# Side-chain substitutions in a nanobody against an AbiEi family antitoxin

The target is a type IV toxin-antitoxin system AbiEi family antitoxin from Microbacterium.

Target sequence: MADIELMRFIERAPLRTVRWEDVAAHVPNAARTLARLADMGALTRIARGVYIAPPEGADGRTWKPPLEAAALALGTARYGQRRVVLAGIGAARHWGAIPRALANTTLAVAVRGRQPVTLETGGTVTFVHRNLEQLDATLEPTVLGEALVATPAQTIFDLTRRHNGVIPERDTDEAVRNLMSRITKEELADIALRAQRVPAAVTRILNQRALDG

Starting nanobody, numbered sequentially along the chain: EVQLVESGGGLVQPGGSLTLSCAASGFTLSNLVVAWYRQAPGKKRELVAGIFDDGSTTYMDSVKGRFTISRDNAKNSVYLQMNSLRAEDTAVYYCATTLNPRRVSLLLYAMDLWGQGTLVTVSS

Folding the sequences together gives this model.
């Protein structure tokens, strides 16, 4: 497979992203070939053996994906399309609830025990185990293509749960306040009804909306 | 006109089996999330089983191992095979879908279109 055919294959891959293992059936010495293409600026390496084809016209040596898009790209390359959901503070960032870039993001996956990854393009991806079938998510555009992102209501619920968060409480509180304009009381109430324990912040929100409605 | 039409309900003895069908007309079910819900008298409507656009499935705990949801895109239909039925399974069963291929959710409020329901009665 010639370099131009390989680049076309990568550009058509989910989120324009491949692992060297995905390429190995198409070229000899896939790892070396991908590294060479990255050195030439045709690809961006985000982690060991993981490469993105940058948007058309971008130099892969200088272009950096947004952290949320890079996290989705890494997770999709590792676990498959539809097997990862941008969640927690990462979803909040996607919805504009945090108007600044963050050092950390969160990716929900169906597997346990995955250690955080510090991307070569900057930032850290934290993996959380979730039953993905029970999440409320939508397909959302990113600079790399479409991916699953937790809805605003799911994000509020997730951010208000007590957990061993890496994200400062100030950032989660800001995100929750900003997401509240994007939800219906029915959306939040339905998520709360599925939970065994409802966060106090969610209960306060639901009680306030009942008085208004 | 877009519709979901359930069929296959009826009276069955404990331990028996039924197959529920949900046929779509006026639109294509492929690539949509489809789910079965049930509502017993005096109770809230609850998720029974769901099938995602990629073919993966999920079930409520009390039916897991007894019920199987499946999709046949050629027939534009979804099925619920119910085995080892119990009195507690007596309910009106509804199928529902999001109509939005971008929505990946089994939450009640995410469902845009509902069938009219089919009654399942499990009784001696």

Every structure and binding effect described here is computed rather than measured.

## 1. Serine 105 to arginine

In the binder's CDR3 loop, Ser105 hydrogen-bonds to target Asp136 and rests against it. Arginine here is strongly disfavored by the calculation, so the starting design remains the running best. No reliable complex emerges. Although the charge complements aspartate, the long side chain probably does not fit.

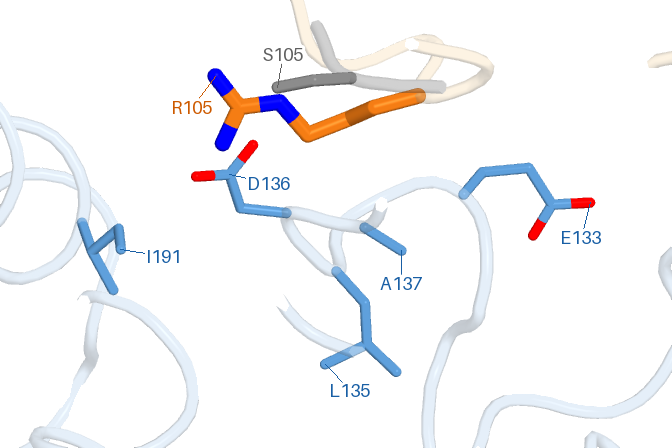
Serine 105 to arginine, with the old side chain gray, the new one orange and target residues, including Asp136, blue. In every panel, a dashed line is a polar contact in that particular model; only those that persist from model to model count as bonds in the text.

## 2. Leucine 106 to histidine

The next binder residue, Leu106, only grazes target Glu133. The histidine variant is predicted to bind far more weakly and cannot be placed with confidence. So faint an original contact does not explain the loss.

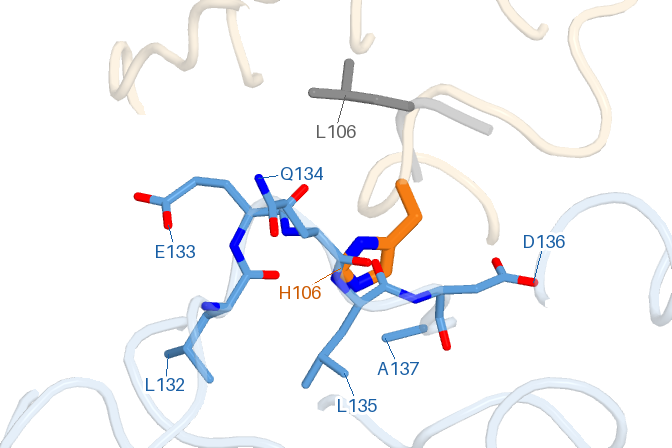
Leucine 106 to histidine, overlaid on the earlier pose near target Glu133 and Gln134.

## 3. Arginine 102 to asparagine

Arg102 in CDR3 lies against target Leu139, shares a backbone hydrogen bond with it and forms a salt bridge with target Glu146. With asparagine, predicted binding is weaker. The backbone bond survives, and binder Tyr109 gains contact with target Arg194, but this apparently cannot repay the lost salt bridge and Leu139 packing.

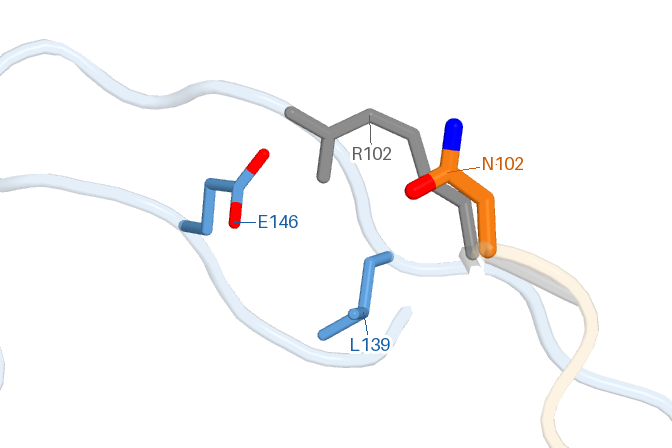
Arginine 102 to asparagine beside target Leu139 and Glu146.

## 4. Arginine 102 to methionine

Methionine now replaces the same arginine beside target Leu139 and Glu146. The calculation disfavors it heavily and finds no dependable pose. Since neither a short polar residue nor a long nonpolar one serves, the position probably needs reach and positive charge together.

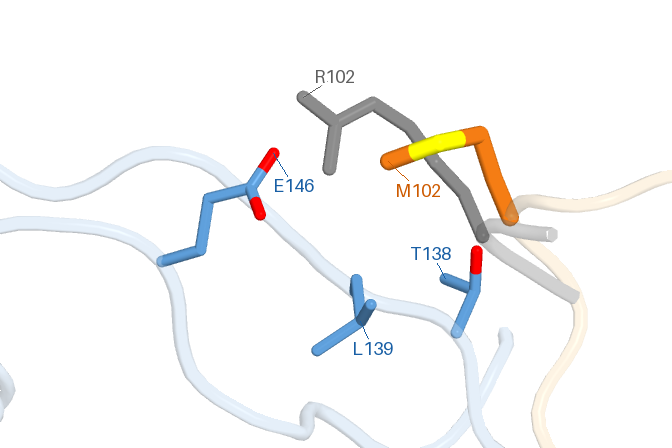
Arginine 102 to methionine near target Thr138, Leu139 and Glu146.

## 5. Arginine 103 to isoleucine

Binder Arg103 makes a salt bridge with target Asp136. With isoleucine, the nanobody is predicted to bind much more weakly. Its placement becomes uncertain, plausibly because a branched hydrocarbon has no charge to offer this acidic patch.

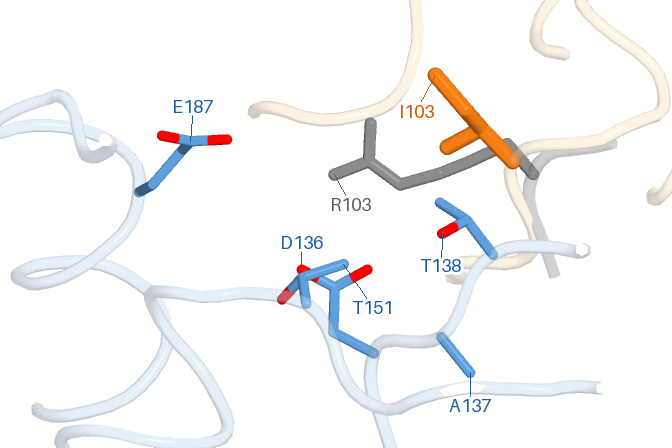
Arginine 103 to isoleucine, overlaid on the earlier pose near target Asp136 and Glu187.

## 6. Phenylalanine 52 to histidine

Phe52, in the binder's CDR2, has no persistent target contact in the starting design. Histidine is disfavored by the calculation. It makes no lasting contact either, while binder Ser105 loses its packing against target Asp136, which suggests an indirect effect.

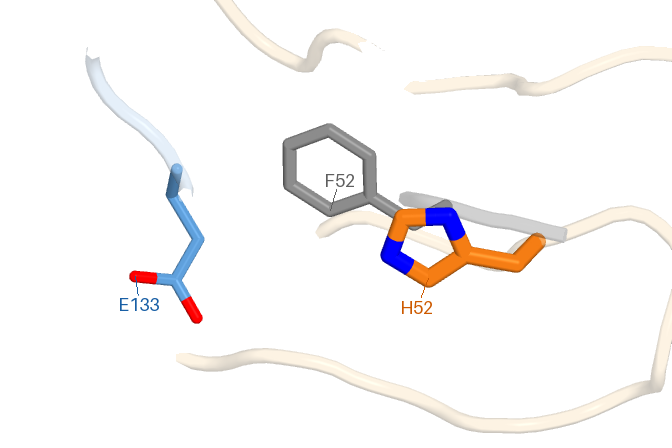
Phenylalanine 52 to histidine, shown with target Glu133.

## 7. Phenylalanine 52 to tryptophan

The same unengaged phenylalanine becomes a larger aromatic residue. Predicted binding is essentially unchanged, and the starting design stays the running best. Trp52 reaches target Arg82, and binder framework residue Leu47 meets target Glu133. Added contact does not by itself make a design better.

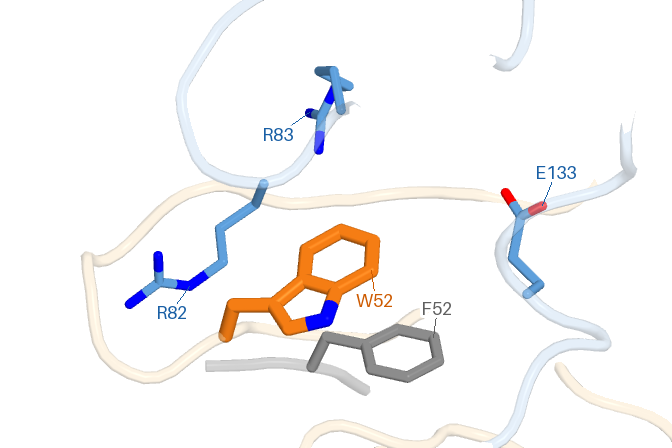
Phenylalanine 52 to tryptophan near target Arg82, Arg83 and Glu133.

## 8. Serine 105 to aspartate and leucine 107 to aspartate

Binder Ser105 hydrogen-bonds to target Asp136, while binder Leu107 nestles against target Asp136, Ile191 and Arg194. The double substitution is strongly disfavored by the calculation, leaving no trustworthy pose. Repulsion from Asp136 and lost nonpolar packing are both likely, though the two substitutions cannot be judged separately.

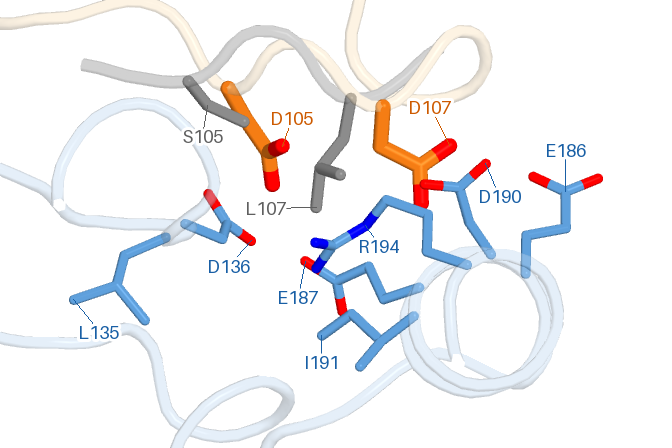
Serine 105 and leucine 107 to aspartate, overlaid on the earlier pose near target Asp136, Ile191 and Arg194.

## 9. Leucine 108 to proline and tyrosine 109 to histidine

In CDR3, Leu108 just brushes target Asp190. Binder Tyr109 hydrogen-bonds to target Asp136 and leans on Glu187 and Asp190 in a target helix. This variant is predicted to bind more tightly and becomes the running best.

Binder Pro108 and Leu107 now both pack against Asp190. His109 gives up the Asp136 bond but keeps the helix contacts, and its backbone hydrogen-bonds to Asp190. Proline may stiffen the loop in a shape that suits the helix, but neither substitution can be credited alone.

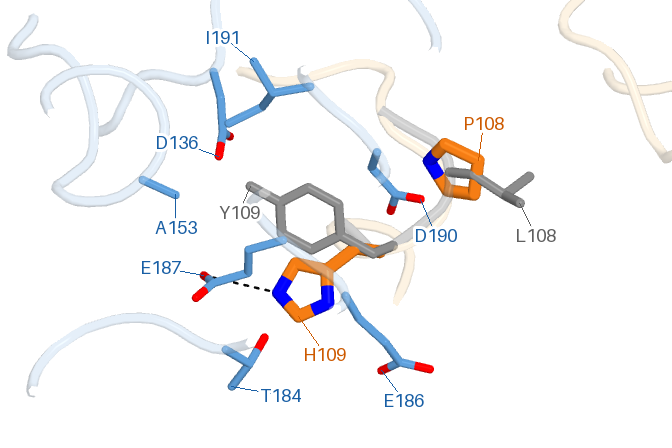
Leucine 108 to proline and tyrosine 109 to histidine near target Asp136, Glu187 and Asp190.

## 10. Phenylalanine 52 to arginine and proline 101 to glycine

In the new running best, binder Phe52 rests on target Glu133, and binder Pro101 skims target Leu139. The calculation disfavors the pair, so neither is kept.

Arg52 still touches Glu133 but sits near the like charge of target Arg83, and Gly101 remains marginal to Leu139. Binder Thr58 loses Glu133, while binder Val104 gains packing against target Ala137. Charge repulsion, a looser loop or both could be responsible.

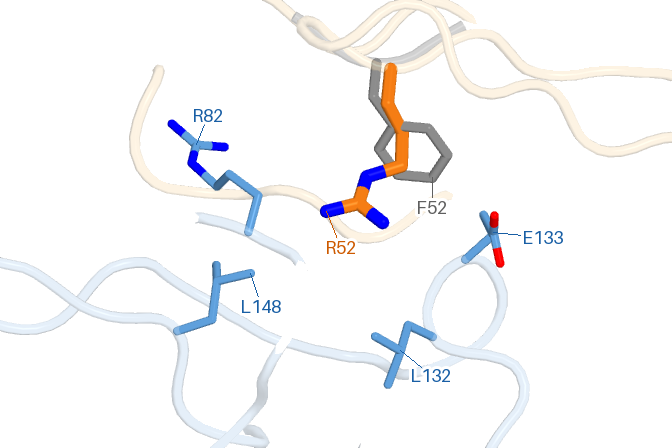
Phenylalanine 52 to arginine, shown with target Arg82 and Glu133.

## 11. Histidine 109 to serine

Binder His109 lies against target Glu187 and Asp190, bonding to the latter through its backbone. Serine is favored by the calculation and joins Pro108 in the running best.

Ser109 keeps the backbone bond, adds a side-chain hydrogen bond to Asp190 and contacts target Glu186 and Glu187. Binder Arg103 also gains a salt bridge with Glu187. A small hydroxyl side chain seems to let the loop settle against the acidic helix.

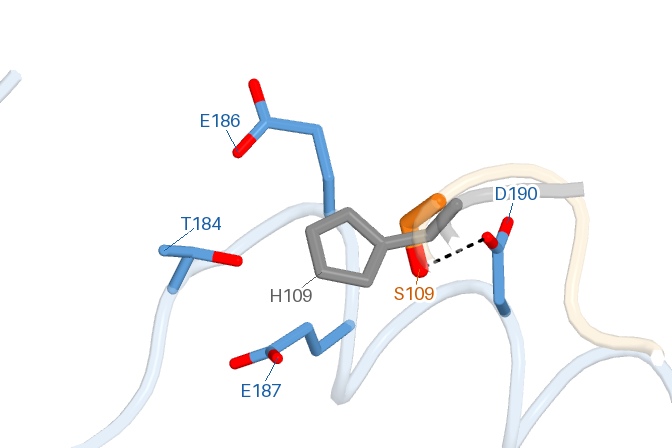
Histidine 109 to serine beside target Glu186, Glu187 and Asp190.

## 12. Serine 105 to glycine and serine 109 to threonine

These binder serines hydrogen-bond to target Asp136 and Asp190, respectively. Replacing both gives far weaker predicted binding, and the serines stay.

Gly105 forms a backbone bond with target Ala137 but loses Asp136. Thr109 keeps serine's contacts and adds packing on Asp190, yet the bridge from binder Arg103 to target Glu187 disappears. The missing hydroxyl at 105 is a plausible cause, although threonine may contribute.

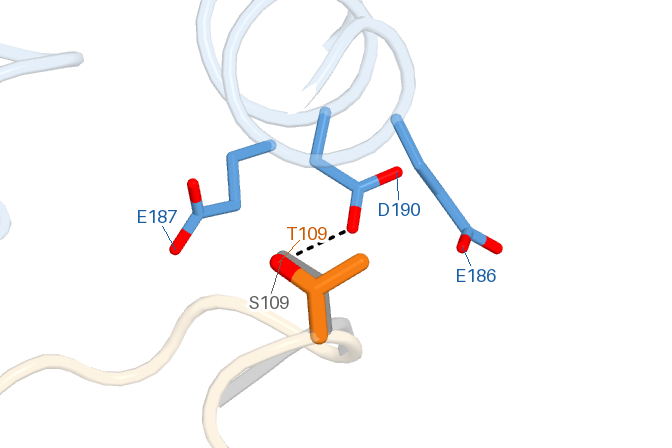
Serine 109 to threonine beside target Glu186, Glu187 and Asp190.

## 13. Arginine 103 to threonine

In the running best, binder Arg103 pairs with both Asp136 and Glu187 of the target. The calculation strongly disfavors threonine and yields no convincing complex. As with isoleucine, a short neutral side chain presumably cannot replace a long cation among these carboxylates.

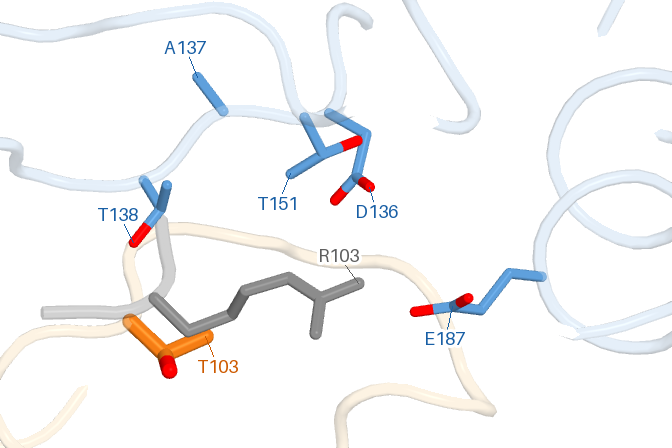
Arginine 103 to threonine near target Asp136, Thr151 and Glu187.

## 14. Leucine 107 to tyrosine

Binder Leu107 sits among target Asp136, Asp190, Ile191 and Arg194. With tyrosine the design is predicted to bind more tightly, and the substitution is carried forward.

Tyr107 retains those neighbors, adds packing against target Gln134 and hydrogen-bonds to its backbone. The ring likely preserves leucine's nonpolar contact while the hydroxyl reaches a polar partner.

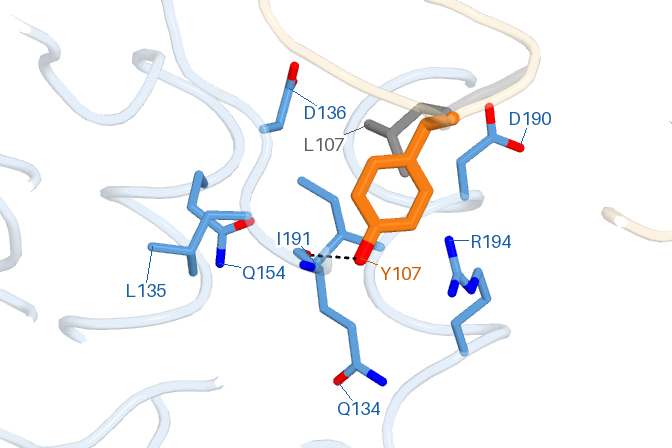
Leucine 107 to tyrosine among target Gln134, Asp136, Asp190, Ile191 and Arg194.

## 15. Phenylalanine 52 to histidine

This substitution now meets the altered CDR3, in a design where binder Phe52 touches target Glu133. Predicted binding is much weaker, so phenylalanine stays. His52 holds no stable target contact. The penalty may exceed that in variant 6 because there is now packing to lose.

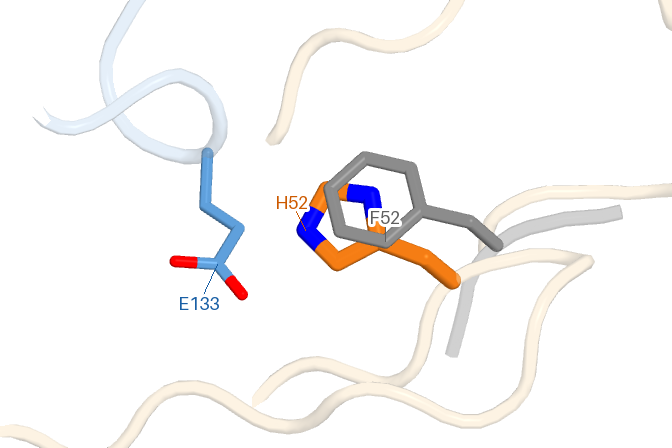
Phenylalanine 52 to histidine near target Glu133.

## What the target wants from a binder

The best design overall is variant 14, which carries leucine 108 to proline, tyrosine 109 to serine and leucine 107 to tyrosine. It is predicted to bind far more tightly than the start, with a confidently modelled interface.

Final sequence: EVQLVESGGGLVQPGGSLTLSCAASGFTLSNLVVAWYRQAPGKKRELVAGIFDDGSTTYMDSVKGRFTISRDNAKNSVYLQMNSLRAEDTAVYYCATTLNPRRVSLYPSAMDLWGQGTLVTVSS

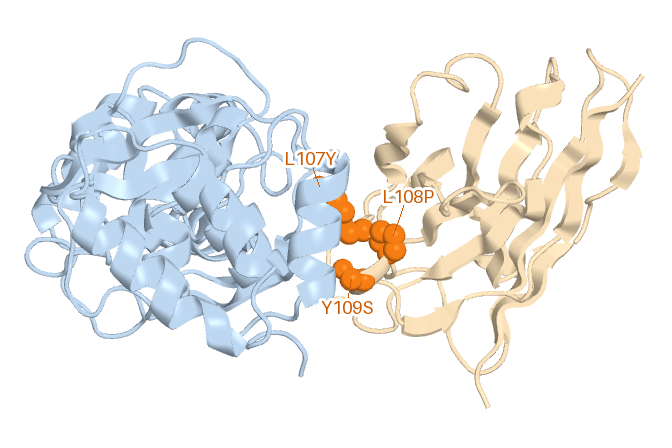
The final complex, with the target pale blue, the binder pale orange and side chains that differ from the start as orange spheres.

The predictions favor a CDR3 that follows a target strand and complements the acidic surface around it. Binder Arg102 and Val104 make backbone bonds with target Leu139 and Ala137. Long, positive side chains are favored at 102, reaching target Glu146, and at 103, reaching target Asp136 and Glu187. Serine suits 105 and 109, where it hydrogen-bonds to target Asp136 and Asp190. Tyrosine at 107 combines packing with a hydrogen bond, and Pro108, never tested alone, rests on the target helix.

Outside CDR3, binder Asp53 pairs with target Arg82, and binder Phe52 and Thr58 contact target Glu133. Position 52 prefers a large, mostly nonpolar ring, with tryptophan tolerated in the starting design. Framework Lys44 and Leu47 touch target Leu193 and Arg194.

The predictions argue against removing either CDR3 arginine and against histidine at 52 or 106. They also disfavor a bulky residue at 105 and paired acidic residues at 105 and 107, beside the target's own carboxylates.